Shaping a minibinder against ribonuclease VapC

A leucine sits in the middle of this site on the bacterial ribonuclease VapC, a greasy side chain with an aspartate one helical turn to either side. Facing it is a minibinder of 66 residues.

Target sequence: MTVVVDASVVVAALVDAGSAGTWAEDLLQSEPLAAPHLMPVEAANIVRRAAIAGDISTDVAALAHMDLVTLPVELFPYEPFAPRVWELHRNLTAYEAWYVSLAEALGASLATLDGRLRRSSGPRCRFLAPANRPSRRPKAQ

Starting binder sequence: PPTAAETMAAVRRMIDRVGDERTRRRVSRSLGRLEGWVAEEGTETEENREIFAAYIEQIVRIIRAA

Co-folded model of the target and the binder:
């Protein structure tokens, strides 16, 4: 069953040693993945910032980027989703609305570590998140 | 020259000897991902052989730093 993954979930799978990382890695291994075309760029930038900040080593960041580039994920362009993105724009950023619109169109769940997105009004998709208390999530935008 | 499968098996044995649990888990996950990629894409093209080699080199570098 296809799952739409946001950049925060992907980065957690690649670099997070904690429970959020374990959950994310298991998800990435068990389900077909979809994302907006922007997702790999967002994920790469989060990894980049973590390396510059010293939160992960240069070698770990390089490995994470290699993992990201080889990740089997179906990427989708913006244009087909633009009308639904705009319906959501008062409640969500355009980035968030793109992920939501894609999940709705595919009949897929959206995996995210962002509790505020999960609780937002407007989305008609289901969400997947770790069952535990919120973990640290990287800022995608 | 060793095959991709032989190389990955050798790297897995190196991973088993890594004492630091976080490092061992990280590189084990990346090796598993590389194994999946090899199964789907193969290593017969020059481009894929280069991607495979770079991936292995990065994993080994992390192991040696641990």
């Amino acid at each position: 069953m296809t799952v739409v993954v946001d950049a925060s979930v992907v980065v957690a799978a690649l670099v997070d040693a904690g429970s959020a990382g374990t959950w994310a890695e298991d998800l990435l291994q068990s389900e077909p993945l979809a994302a907006p075309h922007l997702m790999p760029v967002e994920a790469a930038n989060i990894v980049r910032r973590a390396a510059i900040a010293g939160d992960i080593s240069t070698d770990v960041a390089a490995l994470a980027h290699m993992d990201l580039v080889t990740l089997p994920v179906e990427l989708f362009p913006y244009e087909p989703f633009a009308p639904r993105v705009w319906e959501l724009h008062r409640n969500l950023t355009a980035y968030e609305a793109w992920y939501v619109s894609l999940a709705e169109a595919l009949g897929a769940s959206l995996a995210t570590l962002d509790g505020r997105l999960r609780r937002s009004s407007g989305p008609r998709c289901r969400f997947l998140a770790p069952a535990n208390r919120p973990s640290r999530r990287p800022k995608a935008q | 020259p060793p095959t991709a499968a032989e190389t990955m098996a050798a790297v897995r044995r190196m991973i088993d000897r890594v004492g630091d649990e976080r490092t061992r888990r990280r590189v084990s996950r990346s090796l598993g991902r590389l194994e999946g990629w090899v199964a789907e894409e193969g290593t017969e093209t020059e481009e894929n052989r280069e991607i495979f080699a770079a991936y292995i080199e990065q994993i080994v570098r992390i192991i040696r730093a641990a």

Nothing here is measured: the structures are predicted, and each mutation's effect is inferred from how a model rates the interface.

That leucine is the target's L63, flanked by D59 and D67 on a helix that also carries M66 and T70. The binder's third helix lies along this stretch, while its second also reaches across to target V15, A17, T22 and E25. All mutations are in the binder, and each variant is compared with the reference, the best design so far.

Problem: What do R29M in the second helix and Q58V in the third do together?

Solution: Predicted binding is about the same, and the start remains the reference. M29 still rests against target E25 but gives up a hydrogen bond to T22. V58 keeps touching target D59, L63 and M66 without glutamine's hydrogen bonds to D59, which suggests these bonds are dispensable here.

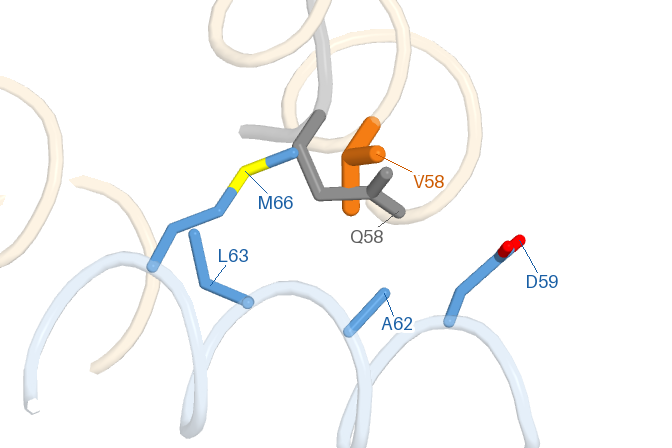
Q58V beside target D59, A62, L63 and M66, with the old side chain gray, the new one orange and target residues blue. These views use one predicted model apiece and draw its polar contacts as dashes; a bond that most other predictions lack is treated as absent in the text.

Problem: How does A54E in the third helix fare?

Solution: The calculation is essentially indifferent, so A54 stays. Alanine only grazes target M66, whereas glutamate lies against it. Meanwhile binder Q58 loses its hydrogen bonds to target D59 and its contact with A62. These changes may cancel, or each may matter little.

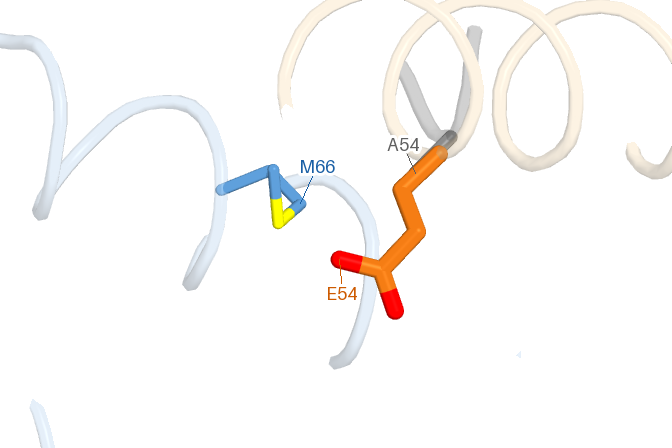
A54E next to target M66.

Problem: What happens with I62W, near the end of the third helix?

Solution: The variant is predicted to bind far worse and is dropped. Isoleucine nestles against target D59, V60 and L63, but with tryptophan the binder cannot be placed reliably. The double ring is probably too large for this spot.

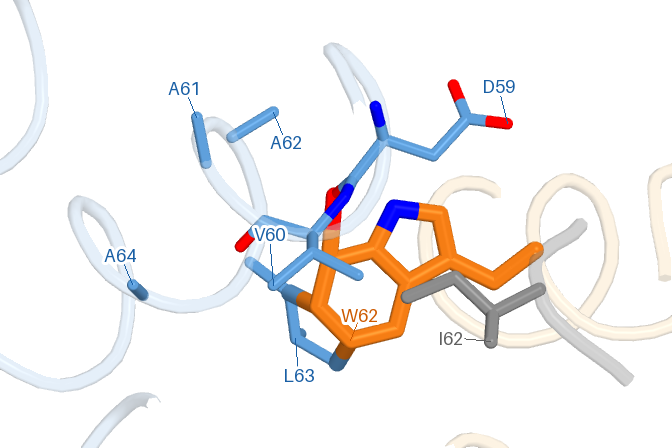
I62W with the target stretch from D59 to A64.

Problem: What if I62W is paired with R29Y?

Solution: The pair is strongly disfavored by the calculation and is set aside. In the reference, R29 hydrogen-bonds to target T22 and touches E25, but the variant gives no trustworthy arrangement to compare. Since I62W alone is so costly, little can be said about the tyrosine.

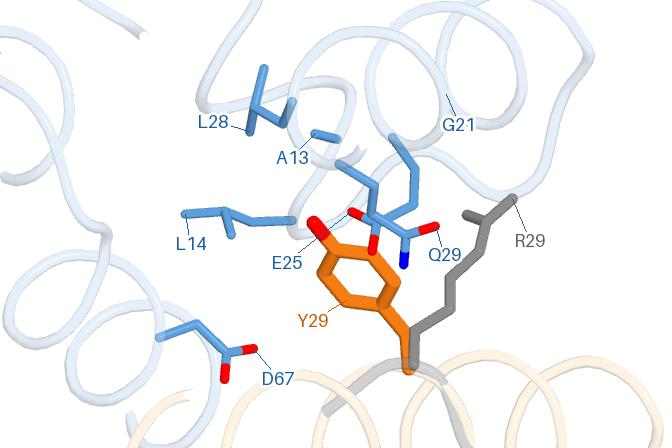
R29Y, with the variant overlaid on the reference pose, near target L14, G21, E25 and L28.

Problem: What is the effect of Y55L, midway along the third helix?

Solution: Predicted binding is weaker, so Y55 stays. Tyrosine spreads across target L63, M66, D67 and T70 and hydrogen-bonds to D67. Leucine has neither its reach nor its hydroxyl, which may matter here, though the modelled complex is too uncertain to confirm it.

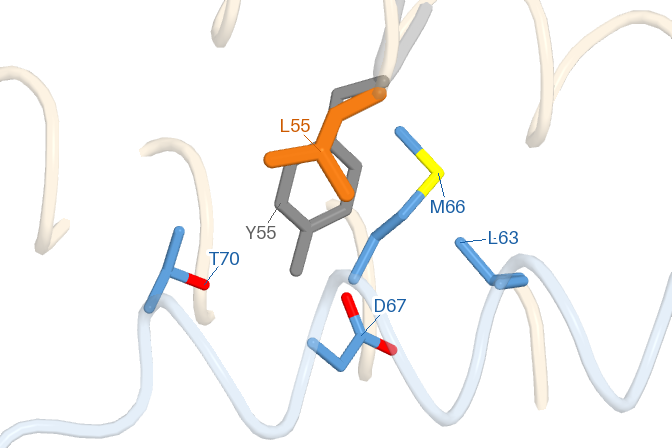
Y55L among target L63, M66, D67 and T70.

Problem: What about I51F, one turn earlier on that helix?

Solution: This variant is predicted to bind better and becomes the reference. Isoleucine has no consistent contact with the target, while phenylalanine reaches target V69 and T70. The ring appears to extend the interface over nonpolar surface at the end of the target helix.

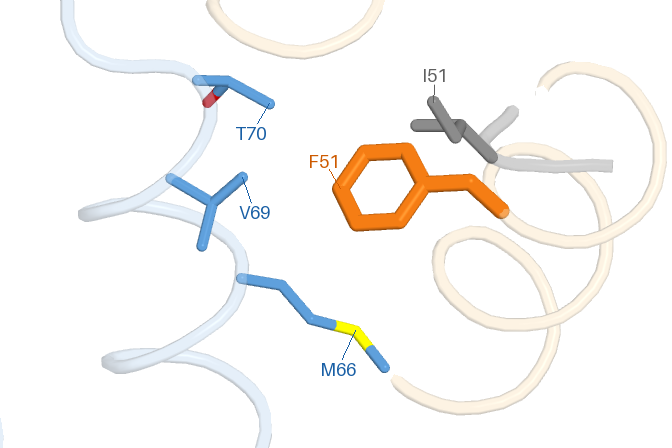
I51F near target M66, V69 and T70.

Problem: With F51 in place, how does Y55Q compare?

Solution: It underperforms by a wide margin in silico and is discarded. No dependable binding position emerges. Glutamine can form hydrogen bonds, but its flexible, polar side chain is probably a poor replacement for a ring lying on target L63 and M66.

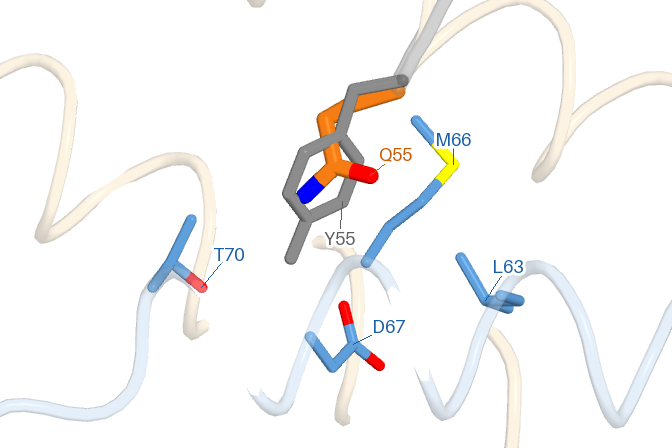
Y55Q facing target L63, M66, D67 and T70.

Problem: What does I59N do in the third helix?

Solution: Predicted binding is much weaker, and I59 is retained. Isoleucine only brushes target L63. Asparagine does contact it, while binder Q58 loses a hydrogen bond to target D59. That hardly explains so large an effect. Perhaps isoleucine supports the binder's own core, where a polar residue with low helix propensity would fit badly.

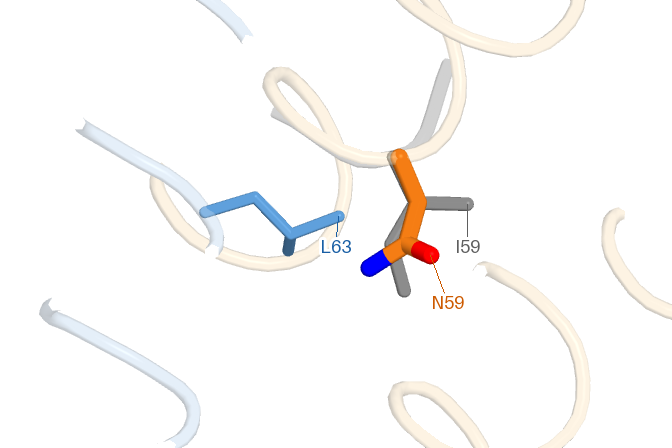
I59N beside target L63.

Problem: How does the second helix respond to S30A with R33V?

Solution: The variant is predicted to bind far worse and goes no further. In the reference, S30 touches target L63 and hydrogen-bonds to D67, while R33 forms salt bridges with target E25 and D67. The variant has no reliable placement. Stripping polar partners from D67 is a plausible cause, but neither mutation can be singled out.

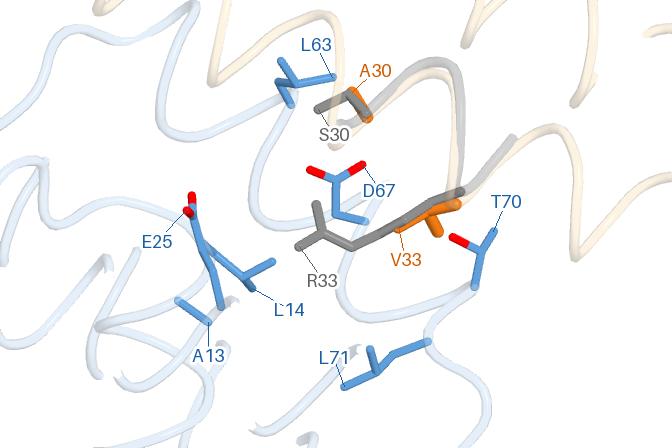
S30A and R33V with target residues including E25, L63, D67 and L71.

Problem: What follows from R25V in the second helix and Q58N in the third?

Solution: The calculation disfavors the pair, and the reference stands. R25 only skims target A17 and T22, and valine settles against A17. The shorter N58 keeps target L63 but loses A62, M66 and the hydrogen bond to D59. Binder F51 and Y55 also slip off target V69 and T70, respectively. The lost packing may outweigh new hydrogen bonds from binder R29 to target T22 and the D16 backbone.

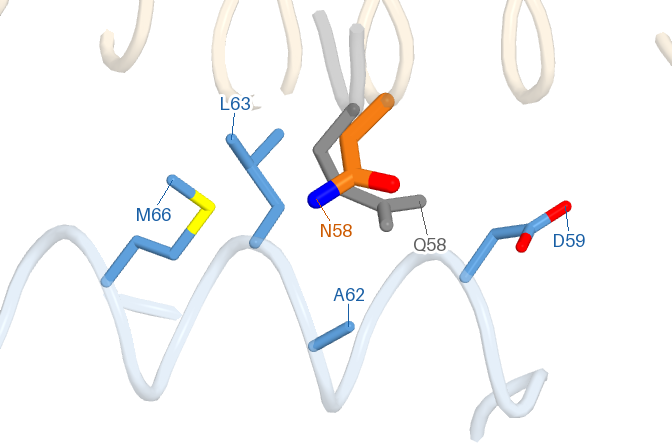
Q58N alongside target D59, A62, L63 and M66.

Problem: How does W37L, late in the second helix, fare?

Solution: Predicted binding is far weaker, so W37 stays. Both side chains touch target T70, but with leucine, binder F51 loses target V69 and binder Y55 loses T70, even as binder I59 gains contact with target L63. The large indole may brace the neighboring aromatic rings in position.

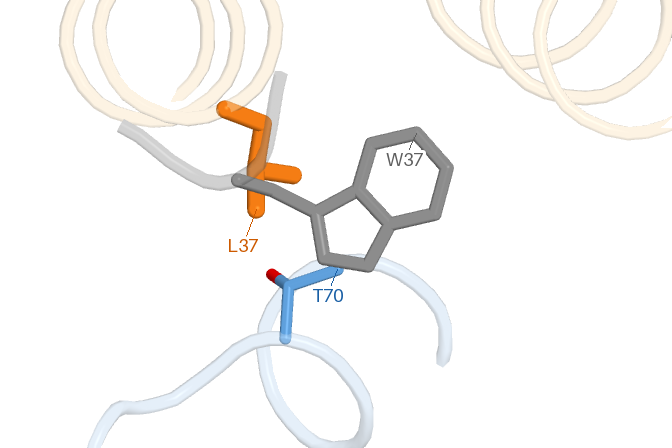
W37L next to target T70.

Problem: What does I62V do?

Solution: It outperforms the reference in silico and is carried forward. Valine, one carbon smaller, touches the same target residues, D59, V60 and L63, while binder R61 loses its salt bridge to D59. The contacts do not explain the gain, although an easier fit in a tight space would agree with the tryptophan result.

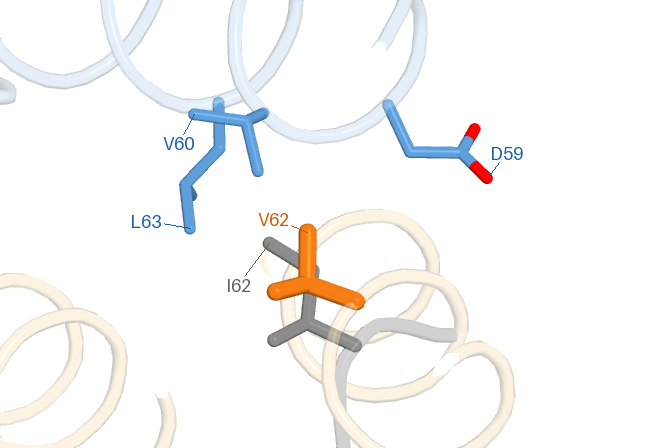
I62V against target D59, V60 and L63.

Problem: On this new reference, what is the effect of Y55V?

Solution: Predicted binding hardly changes, and Y55 is kept. Valine holds on to target M66 but gives up L63, T70 and the hydrogen bond to D67, and binder R33 stops packing against D67. The contacts do not explain why valine is tolerated when leucine and glutamine are not. Each is tested in a different reference, so the surrounding sequence may matter.

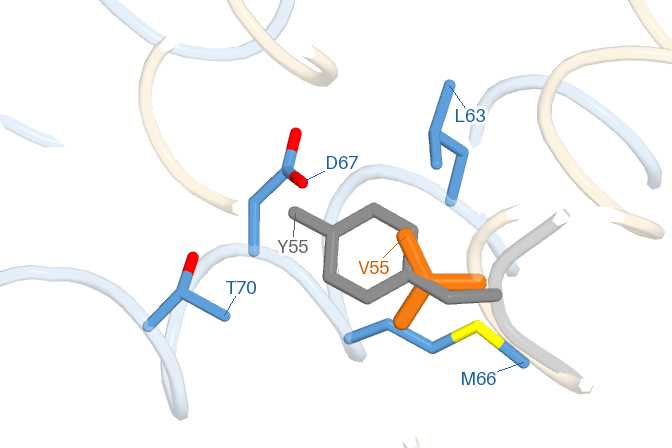
Y55V with target L63, M66, D67 and T70.

Problem: What about R22M, at the start of the second helix?

Solution: The two designs are about level in silico, and R22 remains. Either side chain leans on target A17, suggesting that this peripheral contact does not depend on charge.

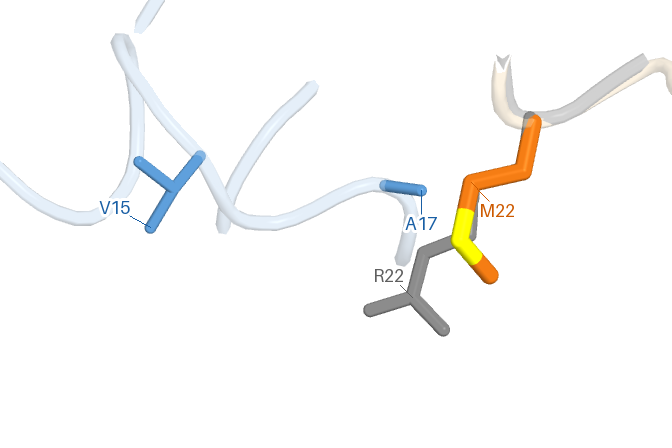
R22M near target V15 and A17.

Problem: How does Q58H compare with the reference?

Solution: It is predicted to bind worse and is not adopted. Histidine keeps target L63 and M66 but loses A62 and the hydrogen bonds to D59. Earlier variants shed those bonds at no evident cost, so shape may matter more. Glutamine and valine both stay in touch with D59, whereas histidine and asparagine do not.

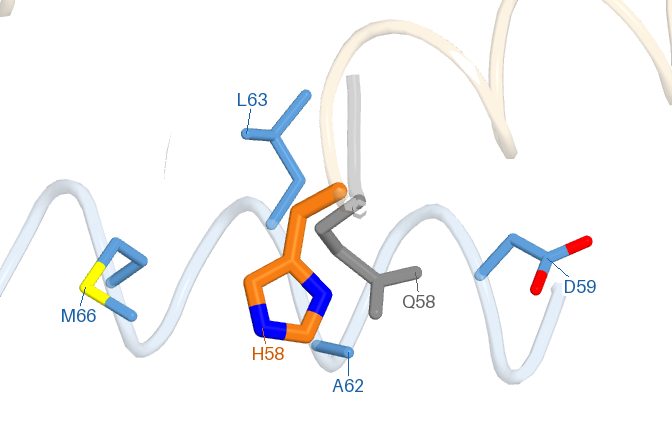
Q58H beside target D59, A62, L63 and M66.

Problem: What happens with V62Y?

Solution: The calculation disfavors it, so V62 stays. Tyrosine keeps target V60 and L63 but loses D59. Binder R26 also shifts, leaving target V15 and V60 for L14, L63 and a salt bridge with D67. As with tryptophan, a bulky ring seems to crowd this corner.

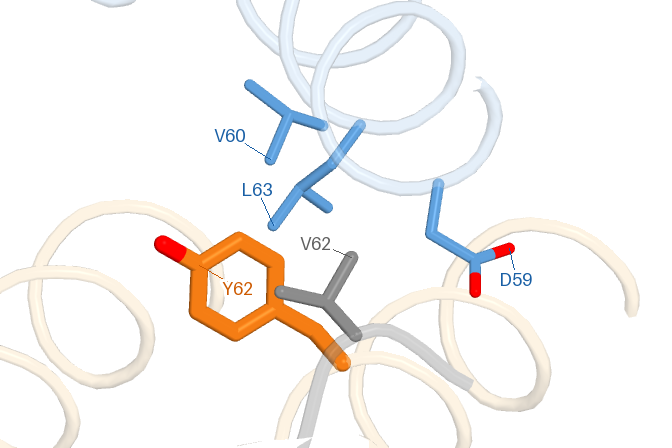
V62Y among target D59, V60 and L63.

Problem: What does E40R do at the end of the second helix?

Solution: Predicted binding is stronger, making this variant the reference. Glutamate makes no lasting contact, while arginine hydrogen-bonds to the backbone of target T70 and rests against P72. Carbonyls near the end of a helix often lack partners, and a long, positively charged donor probably suits them better than an acid does.

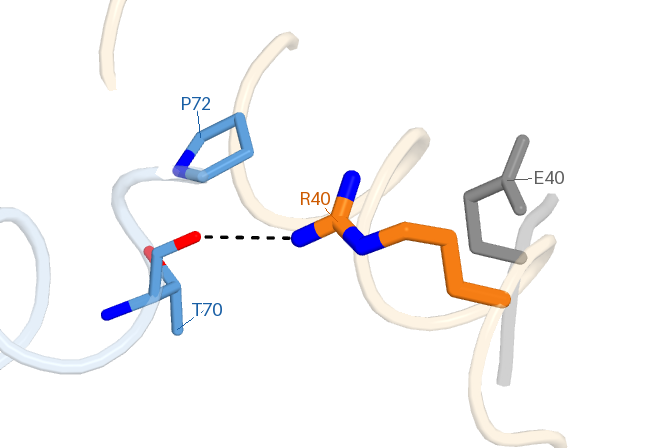
E40R near target T70 and P72.

Problem: How does R33L fare together with A65P, in the binder's tail?

Solution: The pair is favored by the calculation, and both mutations are kept. L33 gives up arginine's salt bridges to target E25 and D67, stays against D67 and reaches L71. Binder R25 now pairs with target E25, and binder R29 hydrogen-bonds to the target L14 backbone. A65 only grazes target D59, and proline makes no steady contact. The rearrangement around L33 is a plausible source of the gain, but neither mutation is tested alone.

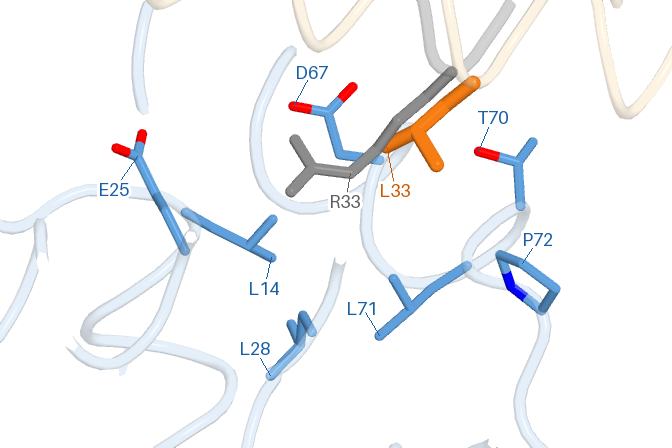
R33L with target residues including L14, E25, D67 and L71.

This last variant is the best overall. It carries R33L, E40R, I51F, I62V and A65P, has a confidently modelled interface, and is predicted to bind far better than the start.

Final binder sequence: PPTAAETMAAVRRMIDRVGDERTRRRVSRSLGLLEGWVAREGTETEENREFFAAYIEQIVRVIRPA

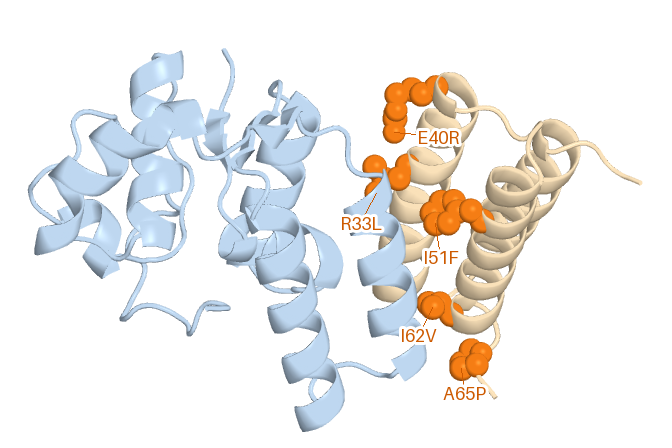
The whole final complex, with the target pale blue, the binder pale orange and side chains that differ from the start as orange spheres.

So what does VapC want from a binder? The predictions favor large aromatic side chains around target T70, with tryptophan at binder position 37 and phenylalanine at 51, plus an arginine at 40 to reach the target backbone. Tyrosine is the safest choice at 55, spanning target L63 to T70, although valine is tolerated in a later reference. Toward the other end of the target helix, they favor a compact valine at binder position 62, isoleucine at 59 and glutamine at 58.

Along the binder's second helix, the favored arrangement has serine at 30 hydrogen-bonding to target D67, leucine at 33 against target L71, and arginines at 25 and 29 pairing with target E25, though the evidence for these comes only from paired mutations. Binder position 22 appears more forgiving. The changes to avoid, according to the predictions, are bulky rings at 62, asparagine at 59, histidine at 58, leucine at 37, leucine or glutamine at 55, and the pairs S30A with R33V and R25V with Q58N.